Biochemist: How does a nanobody hold a surface where greasy side chains lie among charges of both signs? That is the problem on large ribosomal subunit protein eL18.

The target sequence is: MVTLSHKITGPSNFYVRKLIRDLWKTKRNIWRQISKKLSGSRKNRVEANLKRINNKTQEGDVIVIPGKVLGNGTLDHRVTIACLDCSRNAREKITNSGSTLLSIEELLAENPEGSGVKIFY

The starting nanobody, our first reference, is: QVQLVESGGGLVRTGGSLRLSCAASGSISGPFITKWYRQAPGLQREWIATIFRSGRLEYASSVEGRFTGSRENEETVYLYLNNLEPEDTAVYYCEVTLGPFRNYYWGQGTQVTVSS

In silico complex, binder last:
Amino acid sequence: MVTLSHKITGPSNFYVRKLIRDLWKTKRNIWRQISKKLSGSRKNRVEANLKRINNKTQEGDVIVIPGKVLGNGTLDHRVTIACLDCSRNAREKITNSGSTLLSIEELLAENPEGSGVKIFY
Amino acid sequence: QVQLVESGGGLVRTGGSLRLSCAASGSISGPFITKWYRQAPGLQREWIATIFRSGRLEYASSVEGRFTGSRENEETVYLYLNNLEPEDTAVYYCEVTLGPFRNYYWGQGTQVTVSS
């Protein structure tokens, strides 16, 4: 069972710790890079709003954001986005644009090889 | 090679219920993602629900509590529309994605009409 929501501190770190281990076990460079990023300081995690995602992605991109997606802005093309956390407003905007929001665990389960996945910093 | 069939629309009275289906055949593992949208005349297409292969569900706030999605098998999902209101009148579309990098597929839509 995988959850998209994540409390800032405390017991929710268990889910992040498990994810870190699972990413590392793939032995794939892209997943191990995400594992390392999540293993570091929480304040170094990515915060990406939809405006920045829209400006730096193209139709059909699959990105992994080791952090939180914020609702400012819009998407005008389809992107598959995997992240640790996402506001409700951002979730609705992503889906209404035809894009897809996943947890990192969900994308990992469907693509353990990491082919075609881009890390979004 | 993928064949997408949606059905189950119709005319129903306020307060009634319908079951929509979306079947995607011709794939080894079935859809990773199935999304339901609707579009009323003169309005923008509105996302209403997402059903993942795992069975995880997401709903738009406008339908949460009234609509329920379910996965019957690897190829077929349902969307149960309950407590229908005239404002739910629309053409309902499913969109499927077979994997993170596969093409998107759309159905032709099924009409739902809710009379007072």

Structural biologist: The site spans helices, strands and loops, and polar groups buried there need partners to replace water. All structures and outcomes here are model predictions, untested by experiment. Numbering runs sequentially along each chain, without an antibody scheme.

Biochemist: What does F32N/R56F/Y104E do to the interaction?

Structural biologist: It is predicted to loosen it greatly. In the reference, CDR1's F32 packs against target L102 and E110, CDR2's R56 forms a salt bridge with target E106, and CDR3's Y104 rests on target R78. The mutant has no reliable pose, and the swaps can't be judged separately.

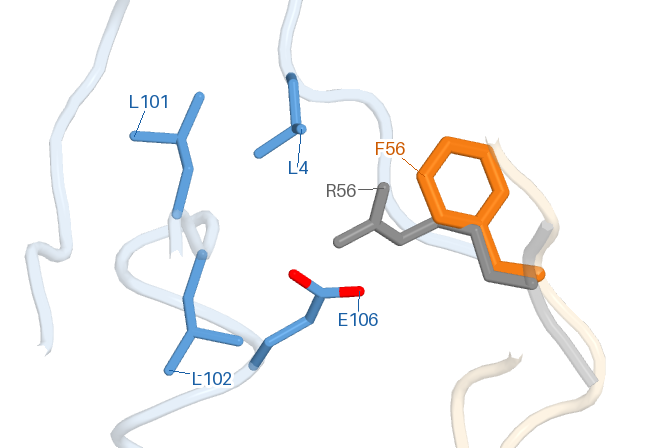
R56F laid onto the reference pose near target L101, L102 and E106, with the old side chain gray, the new orange and target residues blue. Dashes in these pictures mark polar contacts in a single prediction; some don't hold up in repeat predictions, and the text doesn't count them.

Biochemist: Would P100W hurt the grip?

Structural biologist: No, predicted binding holds steady, so we keep the proline. This CDR3 residue touches target L107 and E110, while tryptophan touches V62, E110 and N111. The larger ring seems merely to trade contacts.

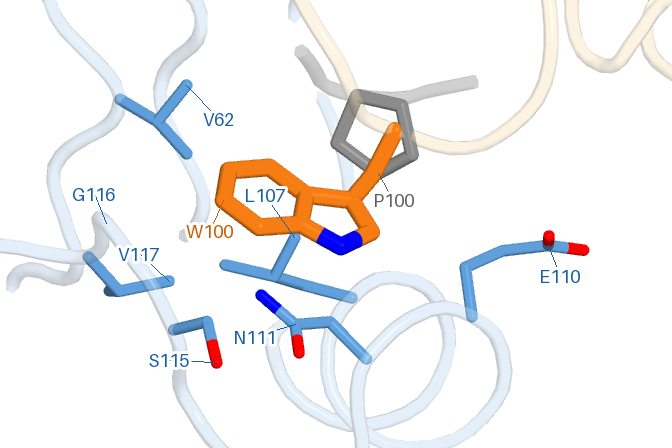
P100W among target V62, L107, E110 and N111.

Biochemist: True or false: F32Y/F101L/Y104D boosts affinity.

Structural biologist: False, predicted affinity falls. Y32 keeps the old contacts, and D104 makes a salt bridge with target R78. In CDR3, F101 lies against target V62, S115, G116 and V117, whereas leucine loses both valines. That lost hydrophobic contact may matter, but it isn't isolated.

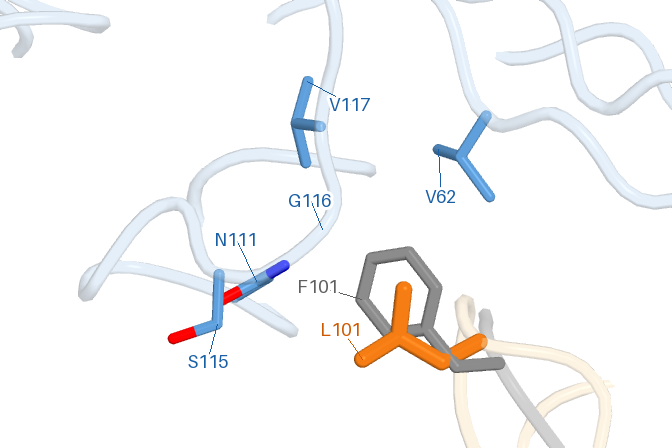
F101L beside target V62, S115, G116 and V117.

Biochemist: Would K35H be preferred over the reference?

Structural biologist: No, the reference is expected to bind far better. CDR1's K35 hydrogen-bonds to target T100 and the backbone of G98 and S99. With histidine, no dependable pose emerges. Shorter and mostly neutral, it probably cannot replace lysine's charged tip.

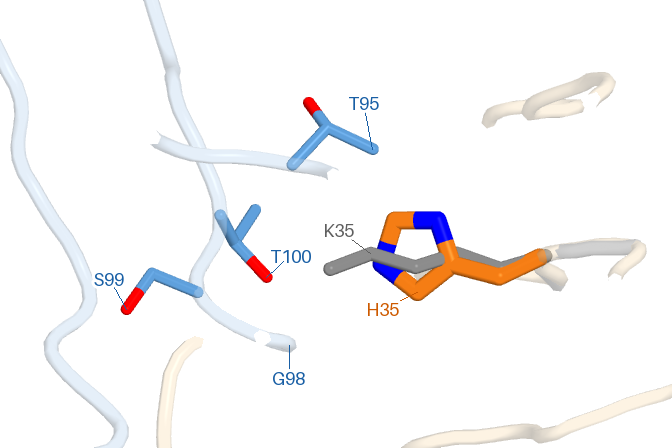
K35H laid onto the reference pose by target G98, S99 and T100.

Biochemist: With F32L, does the binder become less sticky?

Structural biologist: No, it is modelled as about equally sticky, and F32 stays. Leucine keeps the contact with target E110 but loses L102, which this design apparently tolerates.

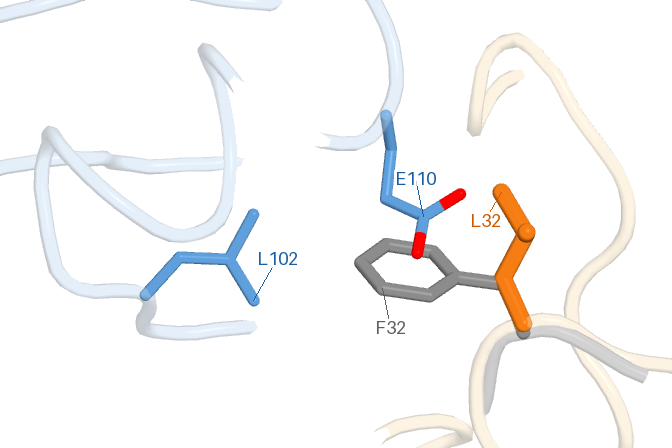
F32L next to target L102 and E110.

Biochemist: R53P/E58A/P100A: good idea or bad?

Structural biologist: Bad, predicted binding drops sharply. In CDR2, R53 pairs with target E110, and E58 grazes R91, T95 and L101. The mutant cannot be placed with confidence. It removes both charges, trims position 100 and puts a proline in CDR2, any of which could contribute.

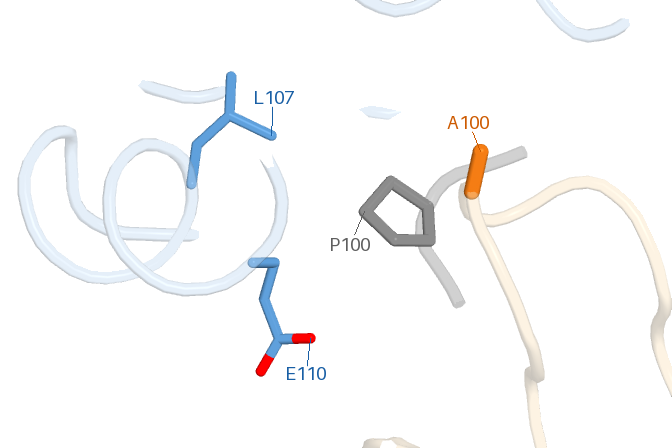
P100A near target L107 and E110.

Biochemist: What does R56F do on its own?

Structural biologist: It greatly loosens the predicted interaction, leaving no trustworthy pose. Phenylalanine cannot replace the salt bridge to target E106, the likely cause. This swap alone could account for the first mutant's result.

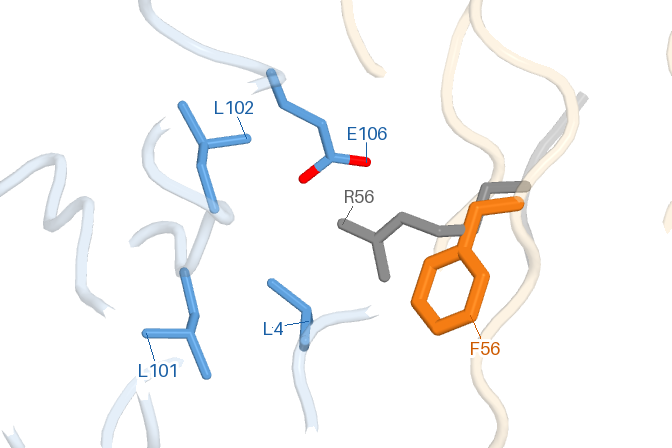
R56F laid onto the reference pose beside target L101, L102 and E106.

Biochemist: Would I33Q/R56T/E58N hurt the grip?

Structural biologist: Yes, predicted binding is far weaker, again without a credible pose. CDR1's I33, which packs against target T100, turns polar, and E58 loses its charge. Giving up the arginine that pairs with target E106 is a plausible cause, though the others may add to it.

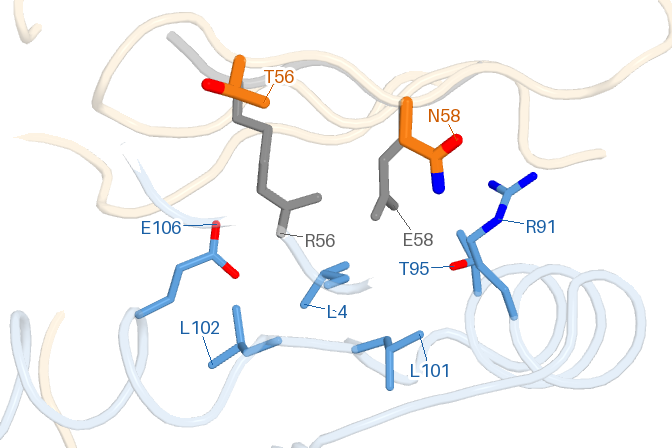
R56T/E58N laid onto the reference pose near target R91, T95, L101 and E106.

Biochemist: True or false: I33V boosts affinity.

Structural biologist: True, computed affinity rises, and this becomes the reference. Valine only brushes target T100, but binder E58 gains a salt bridge with target R91, and framework S61 gains hydrogen bonds to target E92. Removing a little bulk may let the nanobody settle differently.

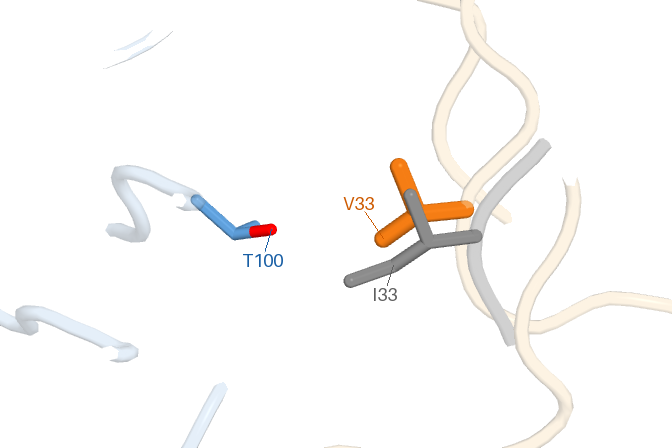
I33V beside target T100.

Biochemist: Would F52I be preferred over that reference?

Structural biologist: Yes, it is predicted to bind better, so we carry it forward. This CDR2 position keeps target L102 and adds E106. Binder S54 now packs against E106 too, and R56 hydrogen-bonds to the backbone of target L101, although S61 loses a bond to E92. The smaller side chain perhaps lets the loop nestle closer.

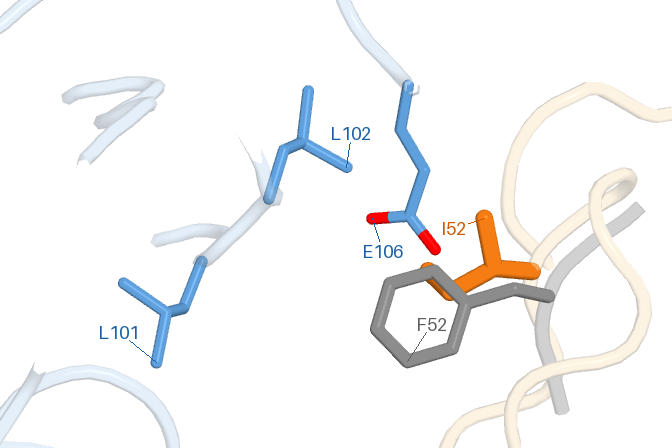
F52I with target L101, L102 and E106.

Biochemist: With S29G/P31I/T97Q, does it become less sticky?

Structural biologist: No, it is predicted to be stickier, and all three join the reference. CDR1 positions 29 and 31 make no lasting target contact before or after, and CDR3's new Q97 just skims target T100. Binder V33's packing on T100 and E64's salt bridge to target R88 are lost. The contacts don't explain the gain.

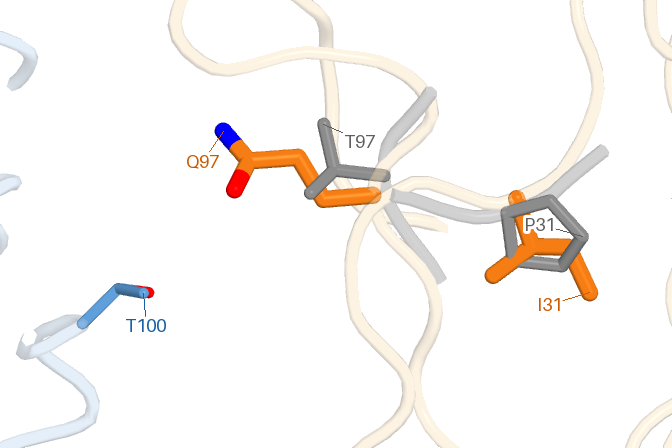
T97Q and P31I with target T100.

Biochemist: I52K/F101Y/Y104Q: good idea or bad?

Structural biologist: Bad, modelled binding drops. K52 exchanges packing on target L102 for a salt bridge with E106 and a bond to L101's backbone. Y101 adds hydrogen bonds to target N111 and the S115 and V117 backbone, and Q104 bonds to R78. But binder R56 loses its bond to L101, and CDR3's E95 its salt bridge to R78. New polar contacts may not repay those they displace.

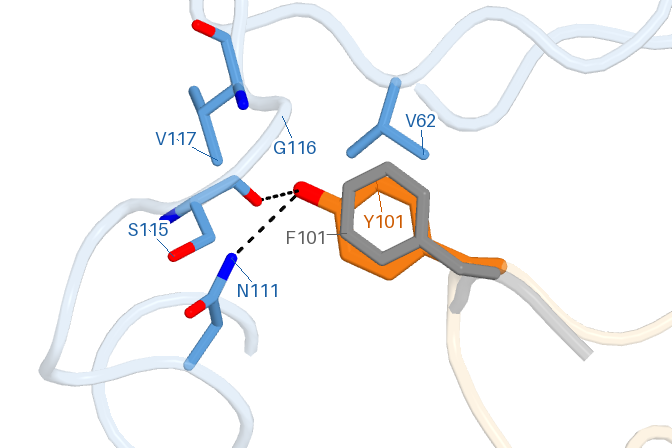
F101Y among target V62, N111, S115, G116 and V117.

Biochemist: What does P100V/F101T/Y104P do to the interaction?

Structural biologist: Nothing notable is predicted, and the reference stays. V100 retains the proline's current contacts with target V62, L107 and E110, and P104 still rests on R78. T101 only grazes the target, where F101 packs against V62, G116 and V117. So the CDR3 aromatics seem dispensable, at least in this combination.

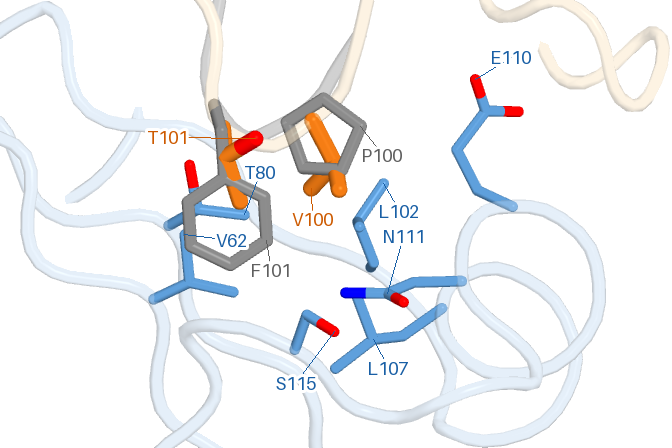
P100V/F101T near target V62, L107, E110, N111 and S115.

Biochemist: Would V33A/S54V/F101Y hurt the grip?

Structural biologist: Yes, predicted binding weakens greatly. A33 loses its faint contact with target T100, V54 cannot make serine's hydrogen bond to E106, and Y101 shifts to target N111 and S115. Binder Q97 gains a bond to T100, but K35 loses its bond to target S99's backbone. The lost bonds are suspects, though no swap is isolated.

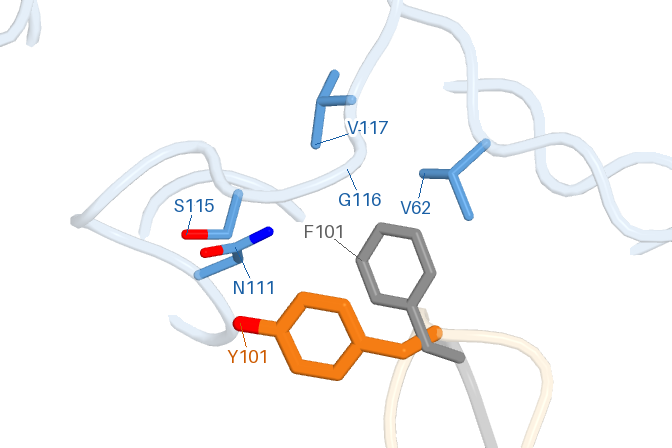
F101Y near target V62, N111 and S115.

Biochemist: True or false: F32L boosts affinity in the current reference.

Structural biologist: False, predicted affinity goes down, despite new contacts elsewhere, such as binder Y37 bonding to target T95's backbone. As before, leucine keeps target E110 and loses L102. Perhaps the ring of F52 covered L102 well enough earlier, and with isoleucine there F32 matters more. A neutral swap need not stay neutral as the design changes.

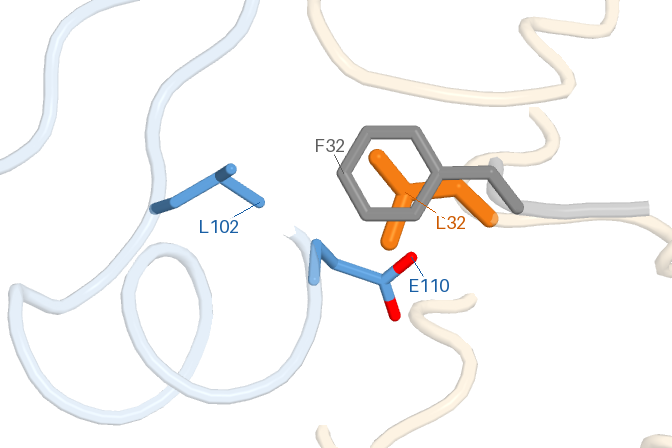
F32L beside target L102 and E110.

Biochemist: Would R53H be preferred over the reference?

Structural biologist: No, the reference is expected to bind better. Arginine lies along target E110 and forms a salt bridge with it. Histidine instead touches E106 and bonds to its backbone, which probably doesn't make up for the lost charge pair.

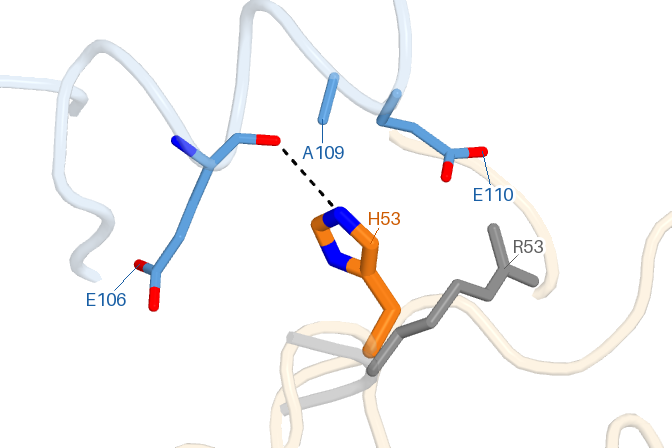
R53H with target E106, A109 and E110.

Biochemist: With S54A, does the binder become less sticky?

Structural biologist: Yes, it is modelled as less sticky. This CDR2 serine packs against and hydrogen-bonds to target E106, which alanine scarcely reaches. The hydroxyl seems to matter, consistent with the mutant containing S54V.

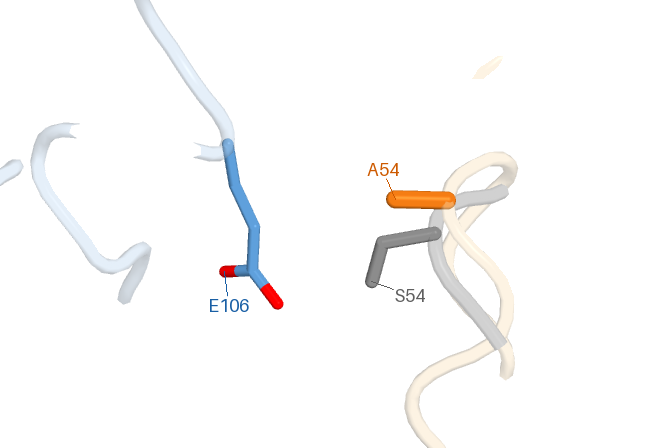
S54A next to target E106.

Biochemist: R56D: good idea or bad?

Structural biologist: Bad, predicted binding falls steeply. Although R56 sits near the like charge of target R91, it pairs with E106 and bonds to L101's backbone. Aspartate hardly touches E106, binder S54 loses its hold there, and R53 loses its packing on target E110. A short acidic side chain facing a glutamate probably unsettles the whole loop.

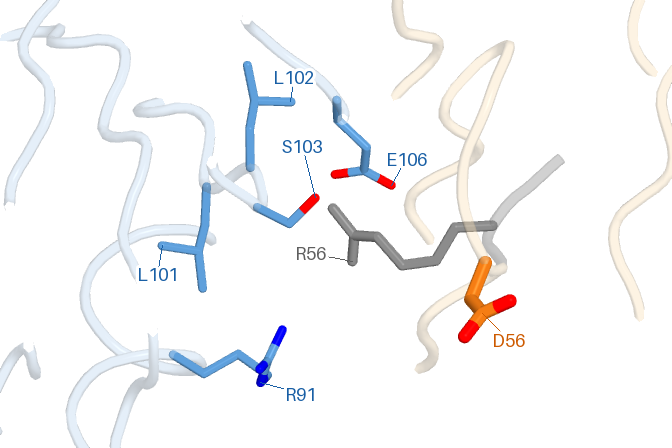
R56D among target R91, L101, L102 and E106.

Biochemist: Which design comes out best overall?

Structural biologist: The one carrying S29G/P31I/I33V/F52I/T97Q. It has a confidently modelled interface and is predicted to bind far better than the start.

Its sequence is: QVQLVESGGGLVRTGGSLRLSCAASGSIGGIFVTKWYRQAPGLQREWIATIIRSGRLEYASSVEGRFTGSRENEETVYLYLNNLEPEDTAVYYCEVQLGPFRNYYWGQGTQVTVSS

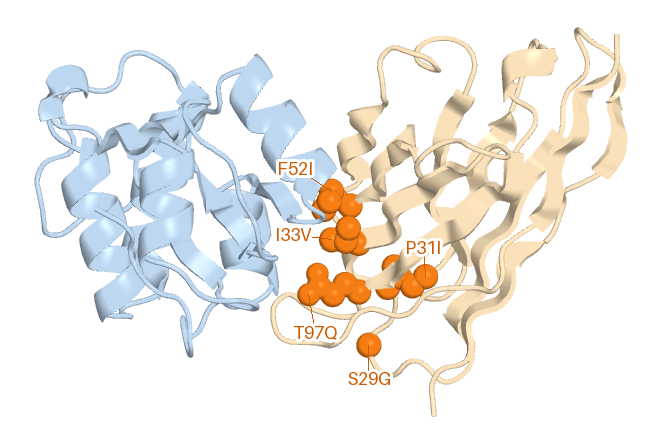
The final complex, with the target pale blue, the binder pale orange and side chains that differ from the start as orange spheres.

Biochemist: So what does this target want from a binder?

Structural biologist: The predictions favor long, positive side chains at 53 and 56 for target E110 and E106, a serine hydroxyl at 54 for E106, and lysine at 35 for the G98 to T100 stretch. Binder E58 and E95 answer target R91 and R78, though neither is swapped alone.

For packing, they favor phenylalanine at 32 and isoleucine at 52 against target L102, with a compact valine at 33. CDR3 positions 100, 101 and 104 also touch the target but look more forgiving. The predictions argue against neutralizing or reversing the key positive charges, removing the hydroxyl at 54, or shrinking F32 once I52 is in place. They also warn against assuming that an added hydrogen bond or salt bridge will help, since it may come at the cost of existing contacts.